A phenylalanine in a loop, beside a strand whose backbone is open for pairing, marks this site on a bacterial NusG-like N-terminal domain-containing protein. Every structure and binding effect described here was computed, not measured.

Target sequence: MPRTPDEYAVYILLSSGHREEVRFPTIQDFQKWYSGTVVPKNDSKEFIKVPIKNIQGEYMVVRPACITAIRVEPIFSGSVERF

Starting minibinder, 94 residues: MSIEEELEKKFEIKVSVRKIGKSGNIAIKVMVKDKKGKRFYIHFPVVSLREYERILRSDLREFLRKFMGISSEKYVDAFINLMMRAIKEALKKQ

Here is the predicted structure of the unmutated complex.
């Protein structure tokens, strides 16, 4: 059976040229955020929250119209510390 | 102590500004950090140097009221003034 990713890196490119990386534990968490937050506001001028490391409740605020591209990348953590 | 001085003690503000080509357009990102270390970032749409102040003040008001939950207009106005001052300082360094 294929390995399940440890998390997903989501790269958000903004029309300003800024690029932000956020992490989701699962693809389902990303899909829930995208369909529940981005899509409903896509045609509005409202700001939305994009979570950054849920540990401390940090977020960024952006208008959906300013999101020019989203790239989703699975992350596999298997590093072994060397001495 | 003034409202602005109180806010300066409670919040750290950092601004990133970038000029886009030769068009007179600018990209602005603002970070606000509270005393607990919680960080908020706001990415503005690209704005022109000629009209950025009016547009940003409107966006900052929405951010402060809706996302930071500040209901007092005196505090919102003071916070906007602080953030606009930081943005103007960052623009001078360009």

The binder's third strand paired with target Tyr59 and Val61, while its second helix covered that phenylalanine, Phe47. Each round made one replacement in the best design so far and was judged against it.

## Round 1: H43F

Binder His43, on the third strand, touched target Leu14, His18, Met60 and Val62, and hydrogen-bonded to Glu20 and the Val61 backbone. What H43F did to predicted binding was reduce it sharply, so histidine stayed. No reliable pose emerged, but the larger ring may have crowded this spot.

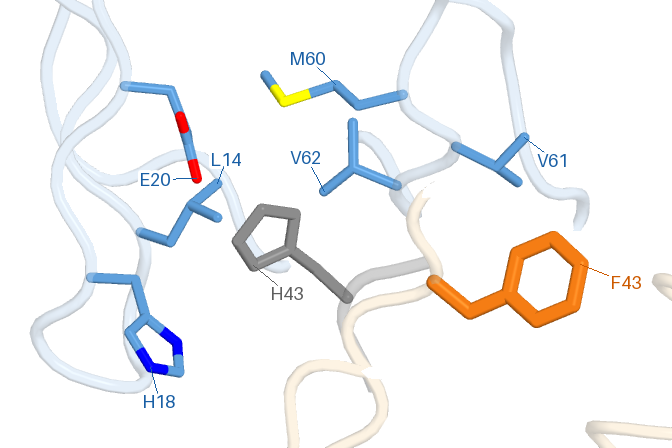
H43F overlaid on the earlier pose, with the old side chain gray, the new one orange, and target residues including Leu14, Glu20 and Met60 blue. In every panel, a dashed line is a polar contact in that particular model; the discussion ignores those that don't recur across predictions.

## Round 2: F67W

Binder Phe67, on the second helix, lay against target Phe47, Ile48, Lys49 and Val61, with a backbone hydrogen bond to Tyr59. F67W appeared highly detrimental to predicted binding and was dropped. Its contacts were uncertain; tryptophan was perhaps too bulky for this largely nonpolar patch.

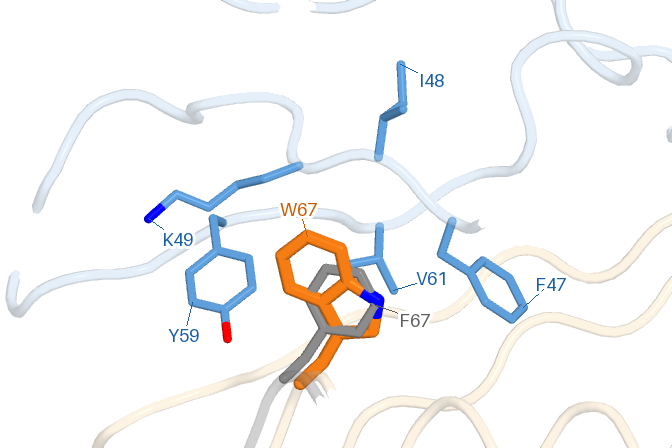
F67W beside target Phe47, Ile48, Lys49, Tyr59 and Val61.

## Round 3: R18H

Binder Arg18, on the first strand, hydrogen-bonded to the backbone of target Ser16. As modelled, R18H was essentially a non-event for binding, and arginine stayed. Histidine kept that bond and added contact with the target's own His18, which apparently brought little.

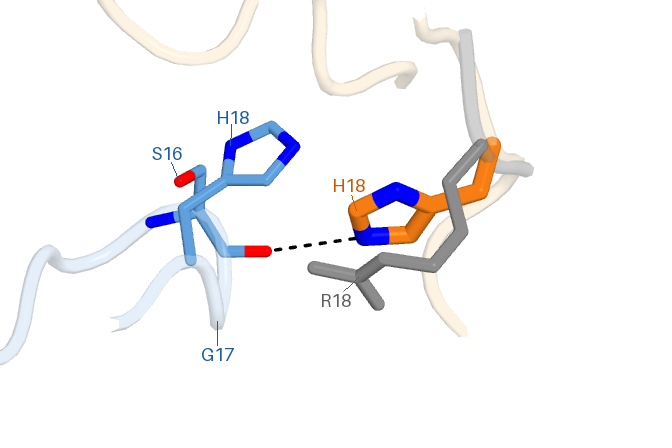
R18H beside target Ser16, Gly17 and His18.

## Round 4: P45Y

Binder Pro45, in a loop, rested against target Arg63 and Cys66. On this prediction, P45Y would make binding much weaker, and it was discarded. The binder could not be placed with confidence. Proline's compact ring probably fitted where tyrosine could not, or held the loop in shape.

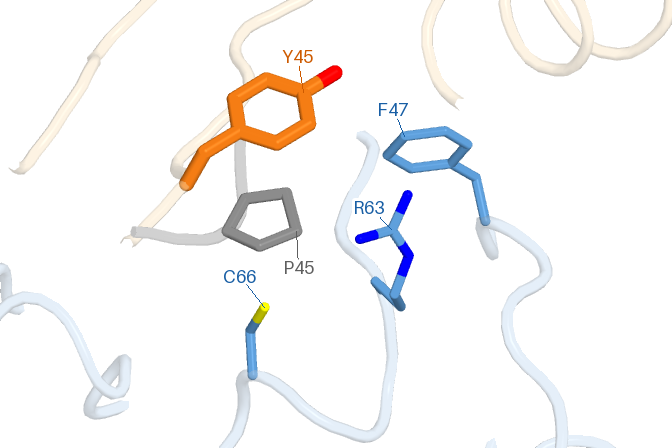
P45Y beside target Phe47, Arg63 and Cys66.

## Round 5: D59E

Binder Asp59, on the second helix, touched target Phe47 and formed a salt bridge with Arg63. For D59E, the computed result was a loss of binding, so aspartate remained. No dependable structure was obtained. Since the charge was unchanged, the extra methylene may have misplaced the carboxylate.

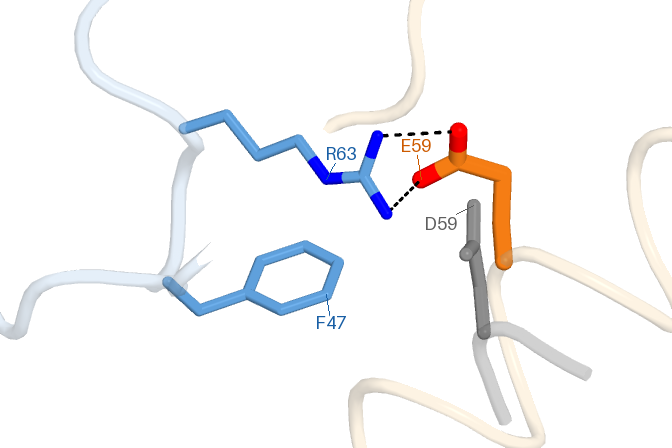
D59E beside target Phe47 and Arg63.

## Round 6: R18T

R18T shortened binder Arg18, which reached the backbone of target Ser16. The expected effect on affinity was detrimental, and the replacement was dropped. The pose was uncertain, but threonine's hydroxyl may not have reached as far as arginine or histidine did.

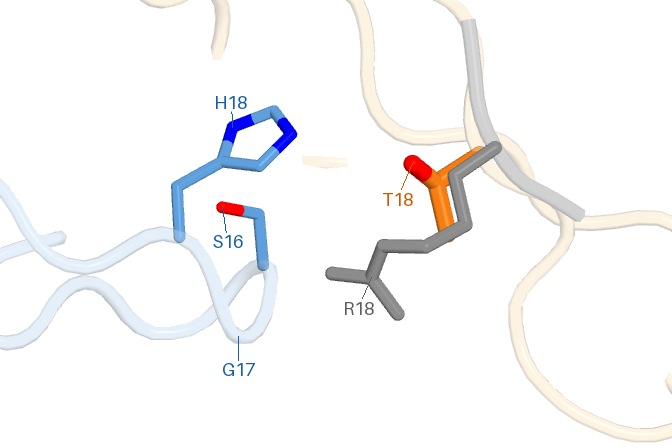
R18T beside target Ser16, Gly17 and His18.

## Round 7: R18L

R18L put a hydrocarbon side chain in place of binder Arg18, the partner of target Ser16. It reduced predicted binding and was not kept. Its contacts could not be assigned, though leucine's side chain cannot hydrogen-bond, which plausibly cost the link to Ser16.

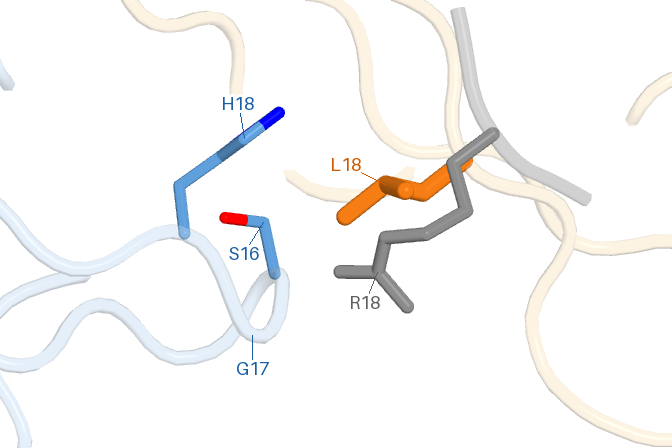
R18L beside target Ser16, Gly17 and His18.

## Round 8: K38F

Binder Lys38, early in the third strand, touched target Gly57. K38F appeared very damaging to computed binding and was set aside. No trustworthy pose resulted. A rigid, uncharged ring was probably a poor substitute for a flexible cation near the target's acidic Glu58.

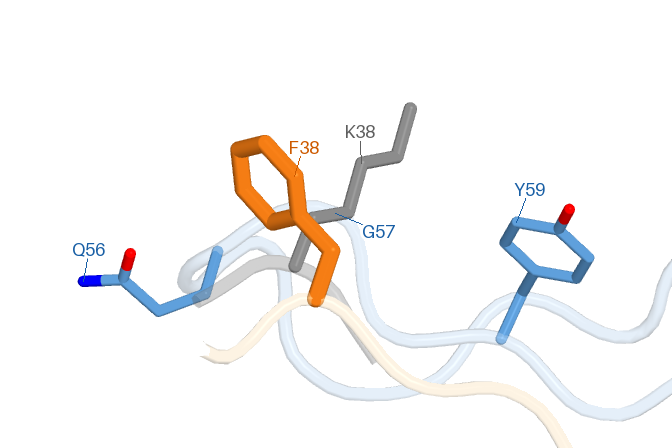
K38F beside target Gln56, Gly57 and Tyr59.

## Round 9: F67Y

F67Y added a hydroxyl to binder Phe67, which sat among target Phe47, Ile48, Lys49 and Val61. The prediction read as a large loss for binding, so phenylalanine stayed. The new geometry was unclear. Tyrosine and tryptophan both add size and a polar group, and this patch may have tolerated neither.

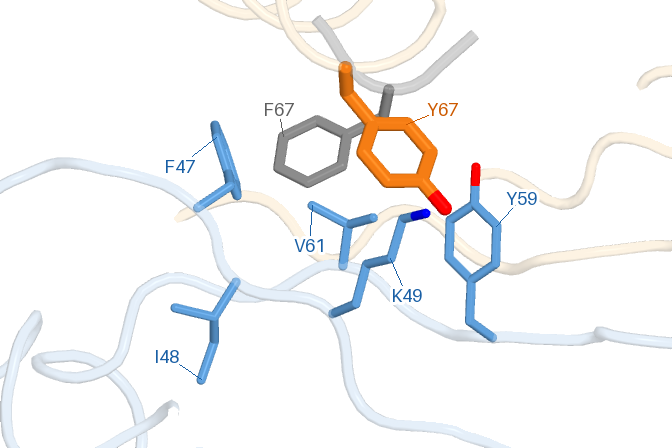
F67Y overlaid on the earlier pose, beside target Phe47, Ile48, Lys49, Tyr59 and Val61.

## Round 10: Y41I

Binder Tyr41, midway along the third strand, touched target Ile52 and Met60 while its backbone paired with Tyr59 and Val61. On this prediction, Y41I would make binding much stronger, and the variant became the best design so far.

Isoleucine preserved those contacts, and binder Arg39 gained a backbone hydrogen bond to the backbone of target Tyr59. Beta-branched residues favor extended strands, so isoleucine may have helped the pairing run further while still offering Met60 a nonpolar surface.

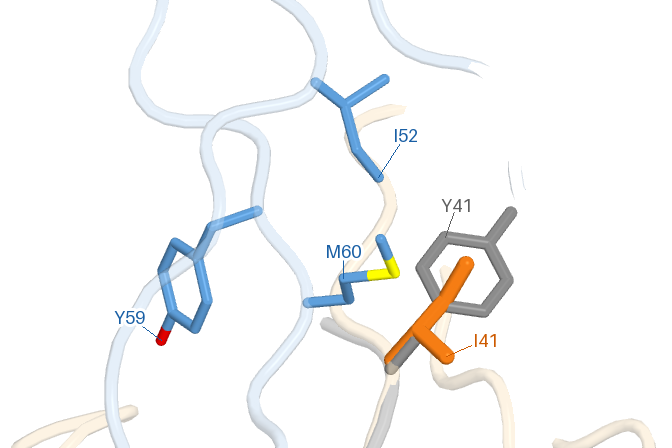
Y41I beside target Ile52, Tyr59 and Met60.

## Round 11: K38L

With Ile41 in place, binder Lys38 touched target Glu58 and hydrogen-bonded to the Gln56 backbone. For K38L, the computed result was a heavy loss of binding, and lysine was retained. The complex could not be modelled reliably. Like phenylalanine, leucine removed a positive charge that probably suited this polar edge.

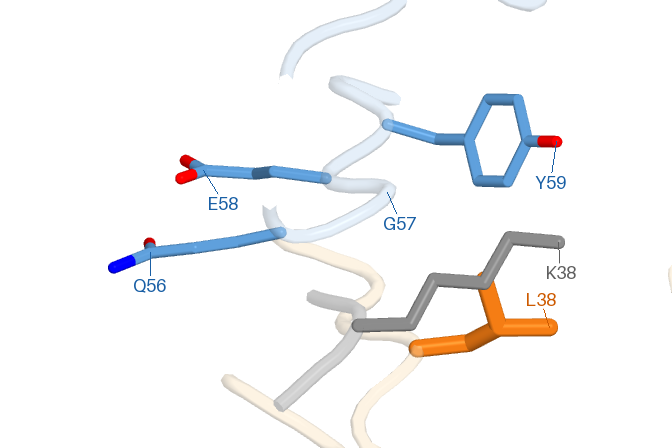
K38L beside target Gln56, Gly57, Glu58 and Tyr59.

## Round 12: R18N

Binder Arg18 now touched target Gly17 as well as bonding to the Ser16 backbone. The expected effect of R18N on affinity was detrimental, so it was dropped. Asparagine hydrogen-bonded to target His18 instead, and binder Lys38 gained contact with target Gln56. Neither seemed to repay the lost Ser16 bond, which the tolerated histidine had preserved.

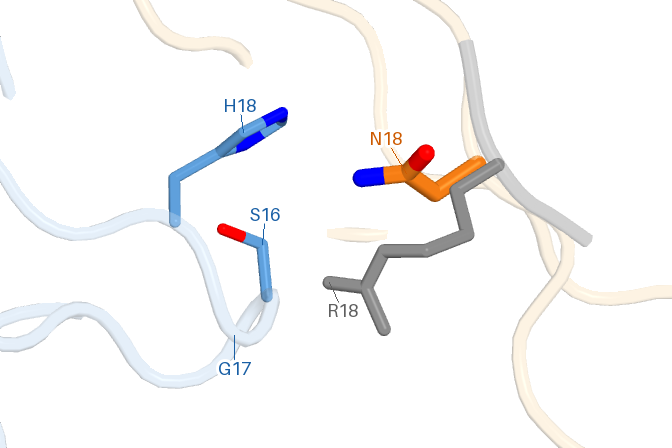
R18N beside target Ser16, Gly17 and His18.

## Round 13: K38R

K38R lengthened binder Lys38, which met target Glu58 and the Gln56 backbone. It improved predicted binding and joined Y41I in the best design so far.

Arginine still lay against Glu58 but lacked the Gln56 hydrogen bond, so the contacts did not explain the gain. Its broader positive group may have suited the nearby acid, consistent with the losses for both uncharged replacements.

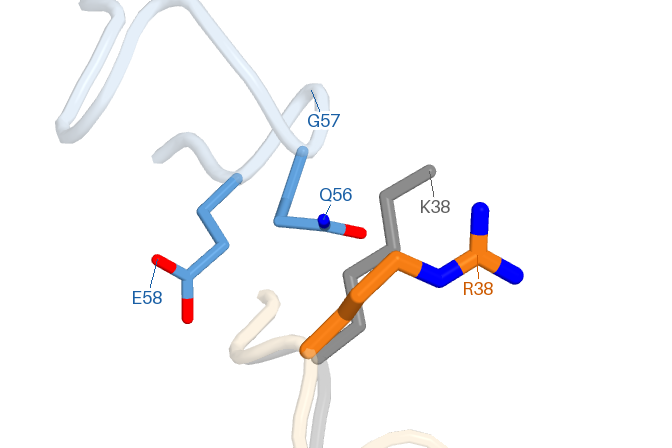
K38R beside target Gln56, Gly57 and Glu58.

## Round 14: R39L

Binder Arg39, on the third strand, engaged target Glu58 through packing, a salt bridge and a backbone hydrogen bond. It also paired with Tyr59 and sat near the like charge of target Lys53. R39L appeared severely detrimental to modelled binding and was discarded. No firm pose emerged, but losing the salt bridge probably outweighed any relief from repulsion.

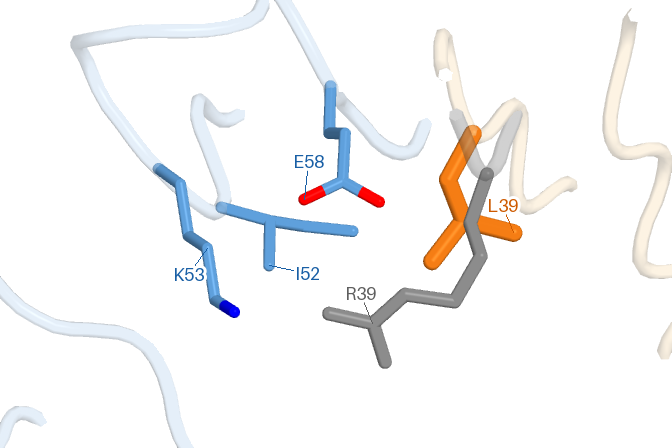
R39L overlaid on the earlier pose, beside target Ile52, Lys53 and Glu58.

## Round 15: H43I

Binder His43 touched target Leu14, His18 and Val62 and still hydrogen-bonded to Glu20 and the Val61 backbone. As modelled, H43I was a gain for binding, and it was carried forward.

Isoleucine gave up the Glu20 hydrogen bond and the Val62 contact, kept the backbone pairing, and nestled against Leu14, His18, Glu20 and Met60. Binder Lys29 gained contact with target His18, while binder Arg18 and Glu62 lost touch with target Gly17 and Phe47, respectively. Phenylalanine had fared badly here, albeit in an earlier design, so a branched, strand-favoring shape probably mattered more than hydrophobicity alone.

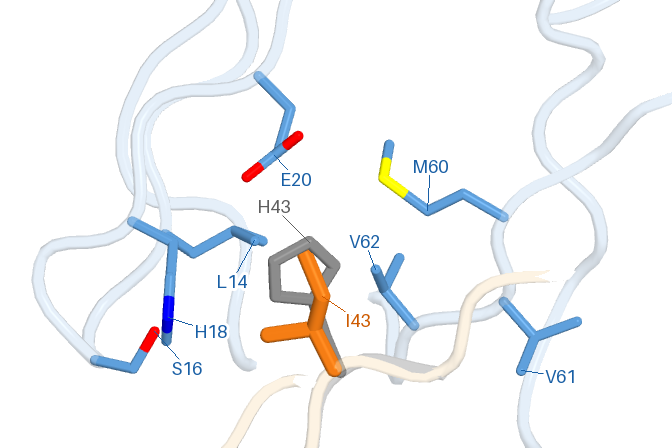
H43I among target residues including Leu14, His18, Glu20 and Met60.

## Round 16: I41K

Binder Ile41 now touched target Met60 and paired with Tyr59 and Val61. On this prediction, I41K would make binding weaker, so isoleucine stayed. Lysine kept those contacts, reached target Ile52 and added a salt bridge with Glu20, so the contacts alone did not account for the loss. Weaker strand preference, or the cost of partly burying a charge, may have been responsible.

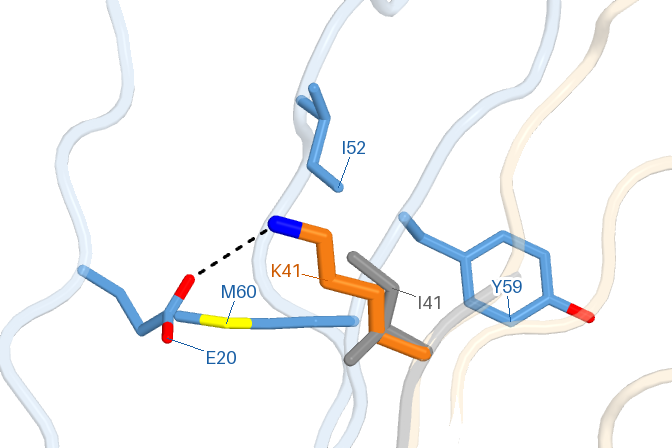
I41K beside target Glu20, Ile52, Tyr59 and Met60.

## Round 17: G37A

Binder Gly37, early in the third strand, only grazed target Glu58. For G37A, the computed result was a large loss of binding, and glycine remained. With so little contact beforehand and no credible pose afterward, the cause was unclear. The backbone may have needed angles that only glycine adopts easily.

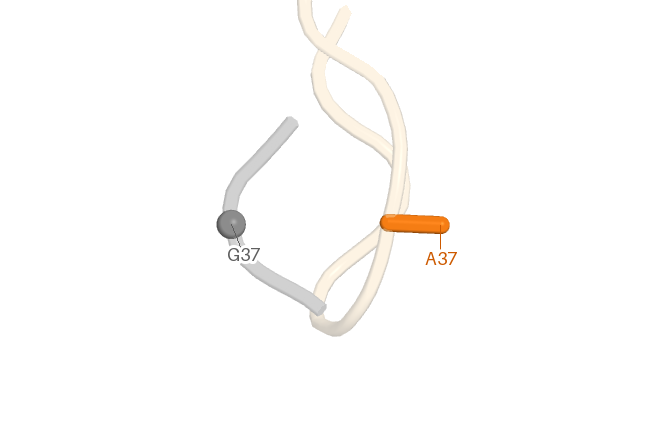
G37A overlaid on the earlier pose, with no target residue near enough to draw.

## What the target wants

The best design overall carried K38R, Y41I and H43I. It was predicted to bind far better than the start, with a confidently modelled interface.

Final sequence: MSIEEELEKKFEIKVSVRKIGKSGNIAIKVMVKDKKGRRFIIIFPVVSLREYERILRSDLREFLRKFMGISSEKYVDAFINLMMRAIKEALKKQ

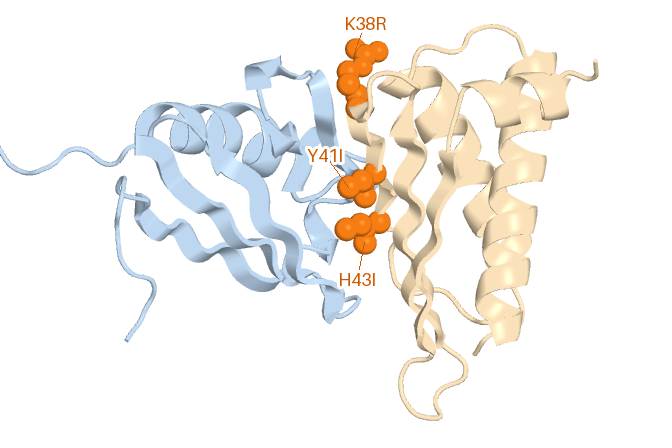
The final complex, with the target pale blue, the binder pale orange and the side chains from K38R, Y41I and H43I as orange spheres.

The predictions favored a binder strand paired with target Tyr59 and Val61, with isoleucine at binder positions 41 and 43 against target Met60. Near target Glu58, they favored arginine at positions 38 and 39, preceded by glycine. Around target Phe47, they preferred the binder's original Phe67, compact Pro45 and short Asp59, the last paired with target Arg63. Binder position 18 did best with a hydrogen-bond donor able to reach the target's Ser16 backbone, either arginine or histidine.

The predictions argued against nonpolar side chains at binder positions 38 and 39, larger rings at 43, 45 and 67, lysine at 41, and even one added carbon at 37 or 59.